Mutational analysis of an antibody Fv against a Roadblock/LC7 domain protein

The target is a Roadblock/LC7 domain-containing protein from a Euryarchaeota archaeon. Its site combines charged loops with neighbouring strand and helix surfaces. Every structure and binding outcome described here is computed rather than measured.

Target sequence: MTMQAKEAIDKILHDLNNIRGIEASAALSRDGLLVSSTMTRNADILVAMSATMFGAAEVASRELDKGSLNRVIVETKNGLLIASGAGRKALLVVLVRDNSTLGHILLEMSKATEKMIDALENKGV

Starting Fv: VH: QVQLVESGGGVAQPGRSLRLSCAASGFTFSSSNMHWVRQAPGKGLEWVAGINPKSLVTYYTDSVKGRFTISRDNSRSTLYLDINSLRAEDTAVYYCARLILIILPDAEDLWGLGTLVTVSS VL: DIQVTQSPSSLSAFVGDRVTITCRASQGIDIVVNWYQQKPGRAPKLLISSDGDLQRGVPSRFTASGSGTHFTLTISSLQPEDFATYYCQQWYGILGYAFGGGTKVDIK

Folding the sequences together gives this model.
């Protein structure tokens, strides 16, 4: 990971966290390594478990002939964990405290993943 | 200097156990996914096991599940593979590796030179 | 276990030839495949991913592409130092990794 790509992803996550309802966000490799996080602690645990859940869901989706996995949503008593693909190498994970605007959150996540893909493709410029 | 150094290989009888160790230096071991990959003499590479930085997730190829245990000690920058119930087909050079999924100019895979395990009656 | 089939298992070619190696997965998650080079008596070395990312120091004559279950590595103009065995490798999430069976490239 170049410094420029890391900085771009840091900014993407910072901007995403300004969206109402989003508590925290993290970017990770699909094999579970932390790239960037807005969390103050436990980011390593979050990304490892999120990568595992996403990978399991991806296998299940293929085995059931449902095609490529779009996202994983974990609904808890106190919010949502949402994991989405950011190209074929990375994931975006968002913790949602207030899901009254879930449609907007999902849209902003989609924009963020597109920006992440661009940042990873322009690594080294 | 960035390196991985395996040790603990040797000759063992079927049904016995061995512990392989891998000493890491020159990089942040505690932030890396670590793996064991083996290669039988004259054969191809076989991924064996992997472990994430915090030891929360471990992965195994089917042929070793229940017999092999991957573990790590981040305070000693050391990766382990405990090989139990050894079989003749476990004969191989065992590599310690840092595998990467995202290829960047400054991010490189890292491999040790390997340690030979020979299982023979 | 996830199986990855690599072809051909071996080939011989002249310096300057174009060489293509194919990797197929029995089941595909549409993810990137990594390609490794291993010279005799040496540990493997990561070369390139199927989305075209080259490891530092890898010559541009190496290209890779593919998606789904079909992936290729191409050497556009084979050089004497390209004598090696080449492996594809896929990440399968909770199933772990798999390597192809390898392709030995001999230079005539």
């Amino acid at each position: 990971m170049t410094m420029q790509a890391k900085e771009a992803i840091d900014k993407i996550l910072h901007d995403l966290n300004n969206i109402r309802g989003i508590e925290a966000s993290a970017a990770l490799s699909r094999d579970g390594l932390l790239v960037s996080s807005t969390m103050t602690r436990n980011a390593d645990i979050l990304v490892a478990m999120s990568a595992t859940m996403f990978g399991a869901a991806e296998v299940a989706s293929r085995e059931l002939d449902k095609g490529s996995l779009n996202r994983v949503i974990v609904e808890t008593k106190n919010g949502l964990l949402i994991a989405s693909g950011a190209g074929r190498k990375a994931l975006l994970v968002v913790l949602v405290r207030d899901n009254s605007t879930l449609g907007h959150i999902l849209l902003e996540m989609s924009k963020a993943t597109e920006k992440m893909i661009d940042a990873l493709e322009n690594k080294g410029v | 200097q960035v390196q991985l150094v395996e040790s603990g290989g040797g000759v063992a009888q079927p049904g016995r156990s061995l512990r392989l160790s891998c000493a890491a230096s020159g990089f942040t071991f505690s932030s890396s996914n670590m793996h064991w990959v083996r290669q039988a003499p004259g054969k191809g590479l076989e991924w064996v096991a992997g472990i994430n930085p915090k030891s929360l997730v471990t992965y195994y190829t089917d042929s070793v599940k229940g017999r092999f245990t991957i573990s790590r000690d981040n305070s000693r920058s050391t990766l382990y593979l405990d090989i139990n119930s050894l079989r003749a087909e476990d004969t191989a050079v065992y590599y310690c590796a840092r595998l990467i999924l995202i290829i960047l100019p400054d991010a490189e895979d890292l491999w040790g030179l390997g340690t030979l395990v020979t299982v023979s009656s | 276990d996830i199986q990855v089939t690599q072809s051909p298992s071996s080939l011989s070619a002249f310096v300057g030839d174009r060489v293509t190696i194919t990797c197929r997965a029995s089941q595909g998650i549409d993810i990137v495949v990594n390609w490794y080079q291993q010279k005799p008596g040496r540990a493997p070395k990561l070369l390139i991913s199927s989305d075209g990312d080259l490891q530092r120091g890898v010559p541009s004559r190496f290209t890779a592409s593919g998606s789904g279950t079909h992936f290729t590595l191409t050497i556009s103009s084979l050089q004497p130092e390209d004598f090696a065995t080449y492996y594809c490798q896929q990440w399968y999430g909770i199933l772990g990794y798999a390597f192809g069976g390898g392709t030995k490239v001999d230079i005539k």

Binder residues carry the prefix H: (heavy chain) or L: (light chain), and target residues carry none. Numbering is sequential along each chain. Initially, the heavy chain covers the S29–L33 stretch and helix residues D44 and I45, while the light chain meets R88 and K89. Each trial is compared with the parent sequence, the best design so far.

(1) For L:I29W/L:W91N, the direction of predicted binding is downward. In CDR-L1, the new tryptophan rests against R62, which isoleucine only grazed. In CDR-L3, asparagine gives up the packing of L:W91 against R30 and D31. The pose shifts, and H:L101 moves from those residues to L33. Losing the aromatic cover over this loop may outweigh the gain at R62.

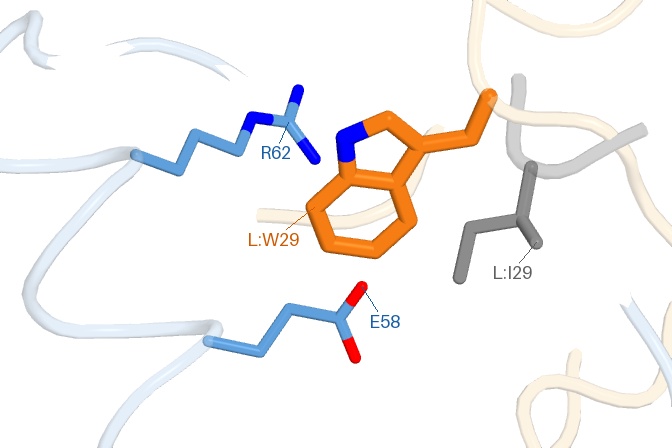
L:I29W near E58 and R62, with the old binder laid onto the new pose (old side chain gray, new orange, target residues blue). Only one of the repeated predictions is pictured each time, with dashes for its possible hydrogen bonds; the text counts only contacts that most of the models share.

(2) The predicted consequence of H:V57A/H:I103L is preserved binding. In CDR-H2, valine only skims M49 and T52, so alanine has little to lose. In CDR-H3, H:L103 trades a marginal contact with K89 for a main-chain hydrogen bond with M1. With no clear net benefit, the parent sequence stands.

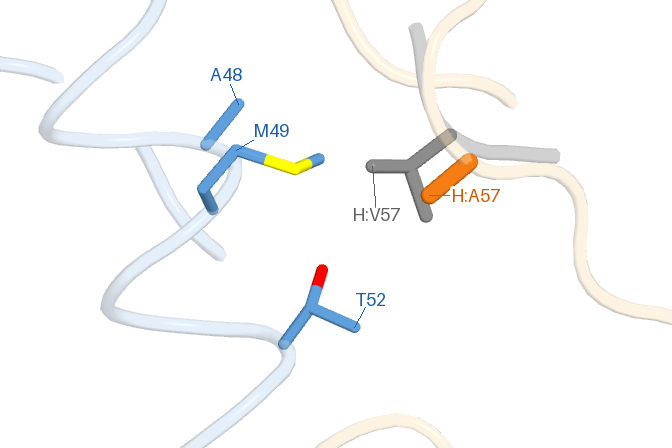
H:V57A beside A48, M49 and T52.

(3) With H:N33V/L:D51W/L:Y92L, predicted binding goes down sharply. In the parent sequence, H:N33 of CDR-H1 hydrogen-bonds to D31 and lies against L33, L:D51 of CDR-L2 forms a salt bridge with K89, and L:Y92 brushes V59. The mutant cannot be placed reliably, so its contacts are unknown, but valine and tryptophan are unlikely to replace those polar interactions.

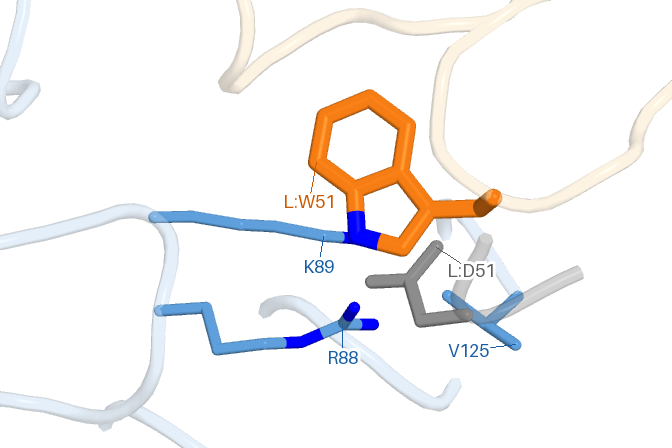
L:D51W with R88, K89 and V125.

(4) The thing to know about H:S31K/H:I100S/H:I102L is that it strengthens the modelled interaction. In CDR-H3, H:L102 keeps the contacts of isoleucine with S29 and K89 and also reaches M1 and L120. Branching farther from the backbone may help leucine fit these nonpolar side chains. H:K31 and H:S100 touch the target only lightly. Nearby, H:L101 gains a backbone hydrogen bond to D31 and H:L104 meets V35, while L:Y97 loses its bond to D31. The mutations cannot be credited separately, and all are carried forward.

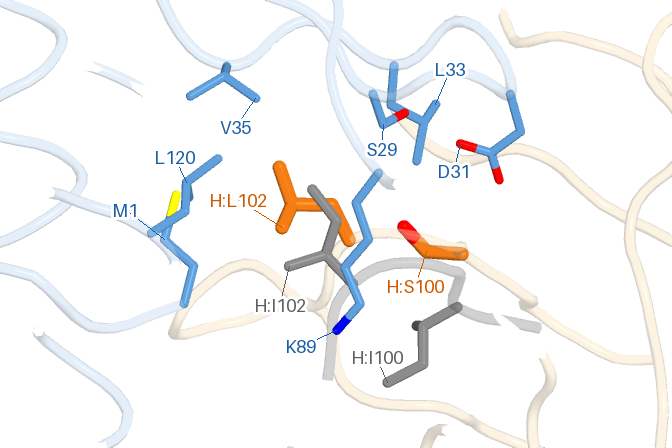
H:I102L/H:I100S among M1, S29, D31, L33, K89 and L120.

(5) For H:L104Y/L:I94G, the direction of predicted binding is upward. Leucine in CDR-H3 lay against M1 and V35, whereas tyrosine merely grazes L34 and V35. Glycine in CDR-L3 gives up packing against T52 and A56, although L:W91 settles against R30. These contacts do not readily explain the improvement. Both mutations enter the parent sequence.

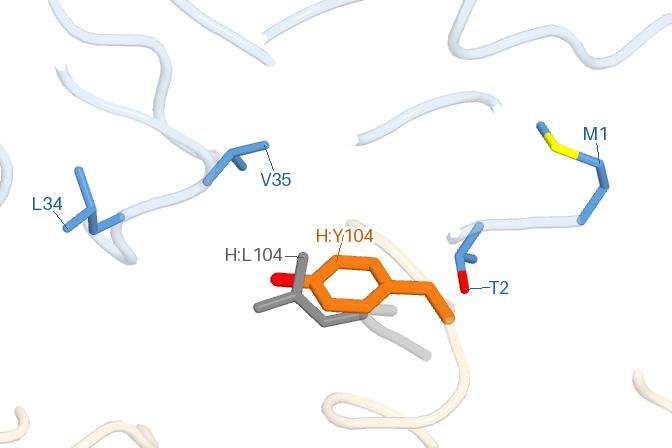
H:L104Y near M1, T2, L34 and V35.

(6) The predicted consequence of H:N52D/H:L102Y is weakened binding. The CDR-H2 residue stays at the margin of A48 as either asparagine or aspartate. H:Y102, however, loses the packing of leucine against S29 and K89 and finds no stable partner, suggesting that the ring is too bulky here. Gains between H:I103 and K89 and between L:G28 and R62 do not compensate.

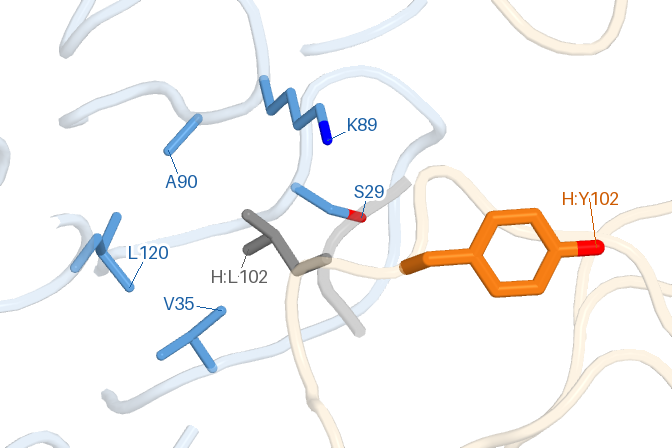
H:L102Y with S29, V35, K89, A90 and L120.

(7) With H:Y104S/H:A107N, predicted binding goes up. Serine sits against M1, and H:N107 lightly touches L33, where alanine had no lasting contact. H:L102 regains M1, L:I31 meets R30, and the L:G28 backbone bonds to R62. A smaller residue at H:104 may let CDR-H3 settle against the target's N-terminus, though its effect is not isolated. Both mutations are kept.

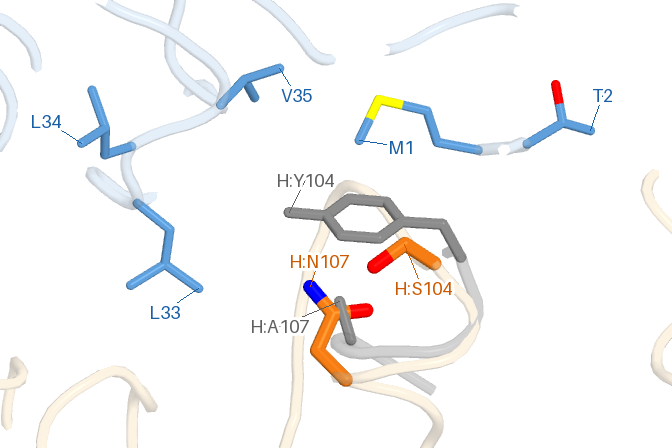
H:Y104S/H:A107N near M1, T2, L33, L34 and V35.

(8) The main point about H:N33D/H:S100T/H:L102I is that it greatly weakens the modelled interaction. H:D33 loses the hydrogen bonds to D31 and the packing against L33, plausibly because a carboxylate cannot donate as the amide does and repels D31. H:P53 also leaves L33. Isoleucine at H:102 retains S29 and K89 but not M1 or L120, while H:T100 remains peripheral.

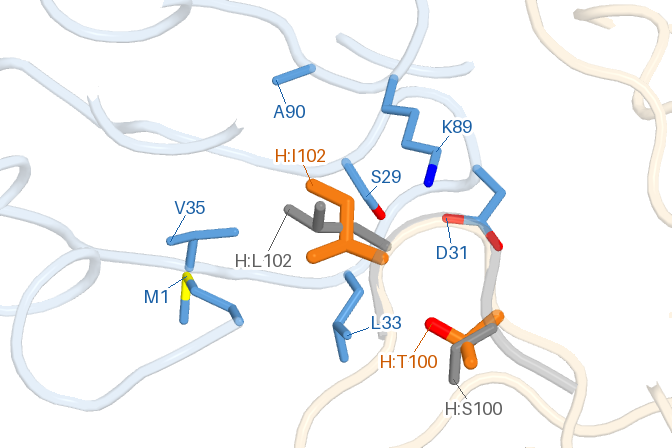
H:L102I/H:S100T among M1, S29, D31, L33 and K89.

(9) For H:P53K/H:S100N/L:Y97K, the direction of predicted binding is steeply downward. Proline in CDR-H2 rested on the hydrophobic L33, whereas lysine only brushes D44. H:N100 stays marginal, and L:K97 loses a faint contact with D31. The pose shifts, and H:N33 loses L33 and a hydrogen bond to D31. The compact proline may help hold this arrangement together.

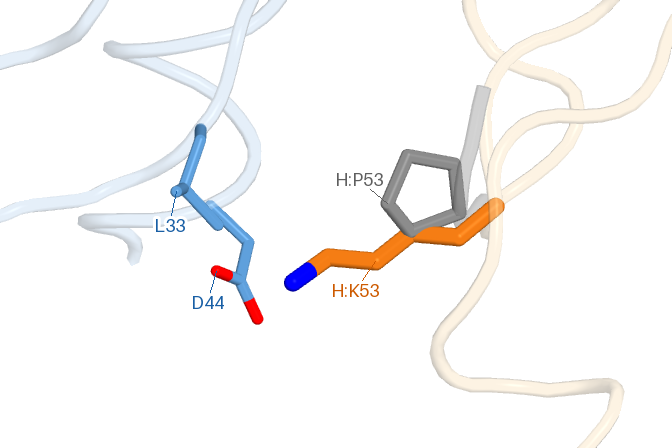
H:P53K with L33 and D44.

(10) The predicted consequence of H:K31I/L:V32E is weakened binding. In CDR-H1, isoleucine skims L33 just as lysine did. In CDR-L1, glutamate exchanges the packing of valine against K89 for a salt bridge with R88. L:L95 gains V59, but H:L102 loses M1 and L120, and L:I31 loses R30. The new charge pair appears not to repay the lost packing.

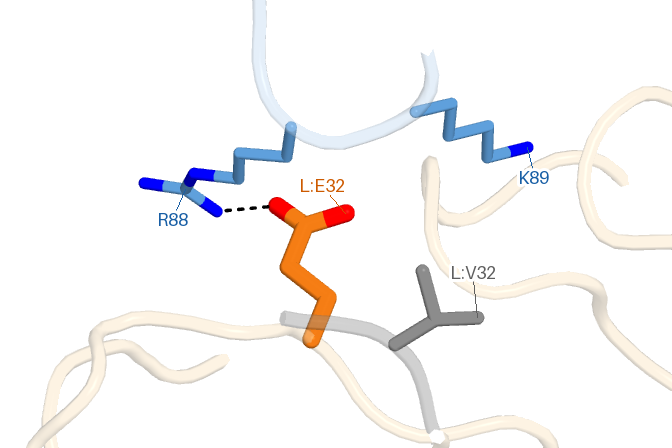
L:V32E beside R88 and K89.

(11) With H:I103F/L:I31Q/L:D51Q, predicted binding goes down sharply. H:F103 keeps the main-chain hydrogen bond with M1, which points toward the light chain as the source of the loss. L:Q31 only grazes R30, where isoleucine sat closely, and neutral L:Q51 cannot maintain the salt bridge with K89. H:L102 again parts from M1 and L120.

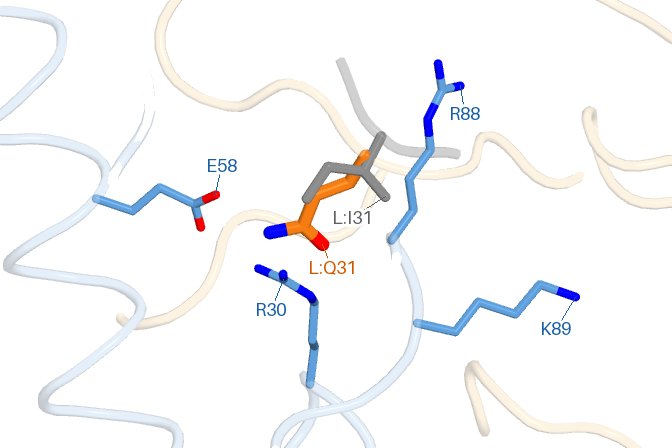
L:I31Q near R30, E58, R88 and K89.

(12) The thing to know about L:I29D/L:S50D is that it leaves the predicted strength of the interaction about the same. In CDR-L2, aspartate replaces a marginal serine and forms salt bridges with R88 and K89, while L:D51 also engages R88. In CDR-L1, L:D29 trades packing against E58 for a hydrogen bond to S68, and the L:G28–R62 and L:I31–R30 contacts disappear. Gains and losses may cancel, and neither mutation is kept.

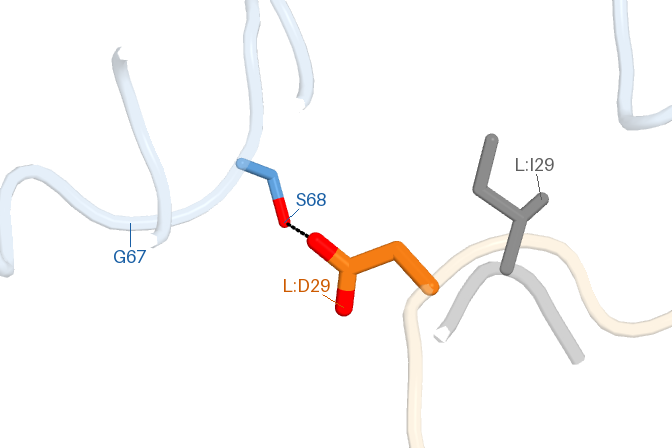
L:I29D near G67 and S68, with the old binder laid onto the new pose.

(13) For H:L56R/H:L101Q, the direction of predicted binding is steeply downward. Arginine in CDR-H2 keeps I45 and pairs with D44, but loses M49. In CDR-H3, glutamine lies against L33, abandoning the packing of leucine against R30 and D31 and its backbone bond to D31. H:L102 takes over those contacts at the expense of M1 and S29, and H:N33 loses a bond to D31. Leucine at H:101 may therefore keep the loop in register.

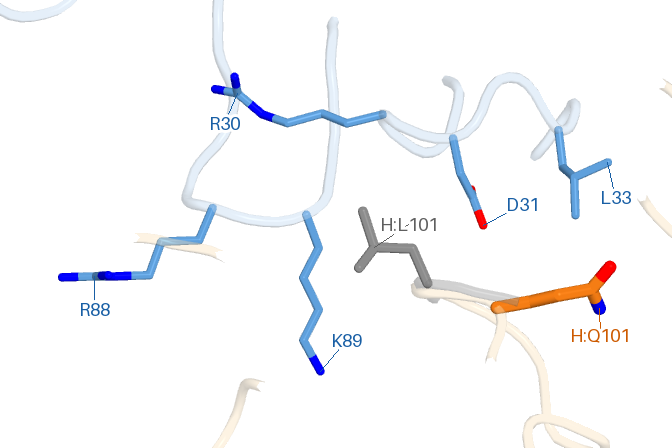
H:L101Q with R30, D31, L33, R88 and K89.

(14) The predicted consequence of H:P105L/L:W91D is greatly weakened binding. L:W91 now touches R30 and D31 only lightly, but aspartate puts a negative charge close to D31, where repulsion is likely. H:L105 loses the slight contact of proline with M1. H:L102 and H:S104 also leave M1, and H:L102 leaves L120, perhaps because proline helped shape CDR-H3.

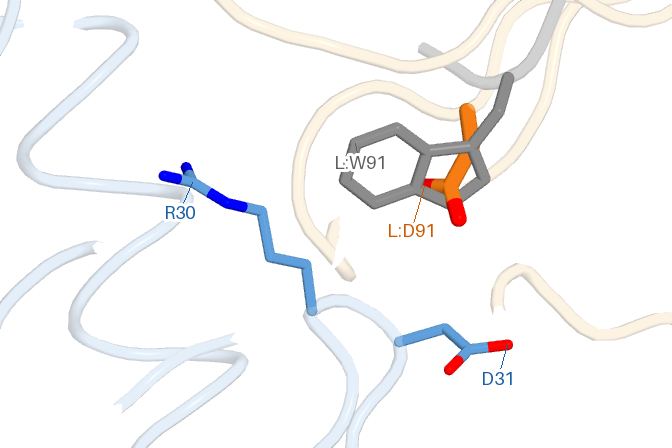
L:W91D beside R30 and D31.

The best design is that of trial 7, which is predicted to bind far better than the starting Fv. It carries H:S31K/H:I100S/H:I102L/H:L104S/H:A107N/L:I94G.

Final Fv: VH: QVQLVESGGGVAQPGRSLRLSCAASGFTFSKSNMHWVRQAPGKGLEWVAGINPKSLVTYYTDSVKGRFTISRDNSRSTLYLDINSLRAEDTAVYYCARLSLLISPDNEDLWGLGTLVTVSS VL: DIQVTQSPSSLSAFVGDRVTITCRASQGIDIVVNWYQQKPGRAPKLLISSDGDLQRGVPSRFTASGSGTHFTLTISSLQPEDFATYYCQQWYGGLGYAFGGGTKVDIK

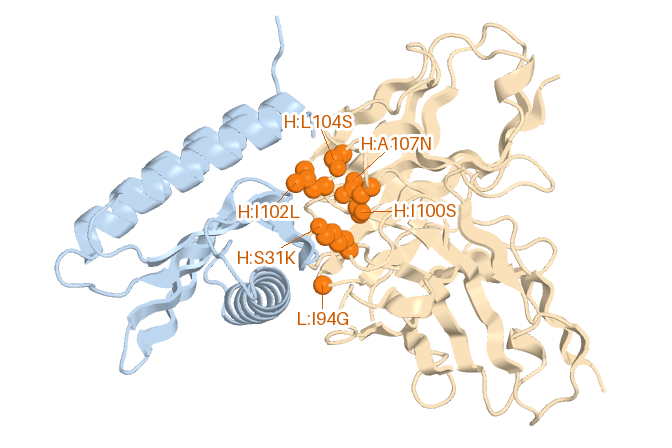
The final complex, with the target pale blue, the binder pale orange and side chains that differ from the start as orange spheres.

The predictions favor a binder centred on R30, D31 and L33, with a hydrogen-bonding amide at H:33, proline at H:53 and leucine at H:101. Beside this core, they favor leucine at H:102 to reach M1, S29, K89 and L120, a small residue at H:104, and a backbone bond from H:103 to M1. Aliphatic side chains suit the flanks: H:56 against I45 and M49, L:31 against R30, and L:32 against K89, which also pairs with aspartate at L:51.

Because the mutations come in groups, these preferences remain inferences. The predictions disfavor acidic residues near D31, tyrosine at H:102, and polar replacements for H:L101 or L:W91. Extra salt bridges bring no predicted gain where existing packing is lost alongside them.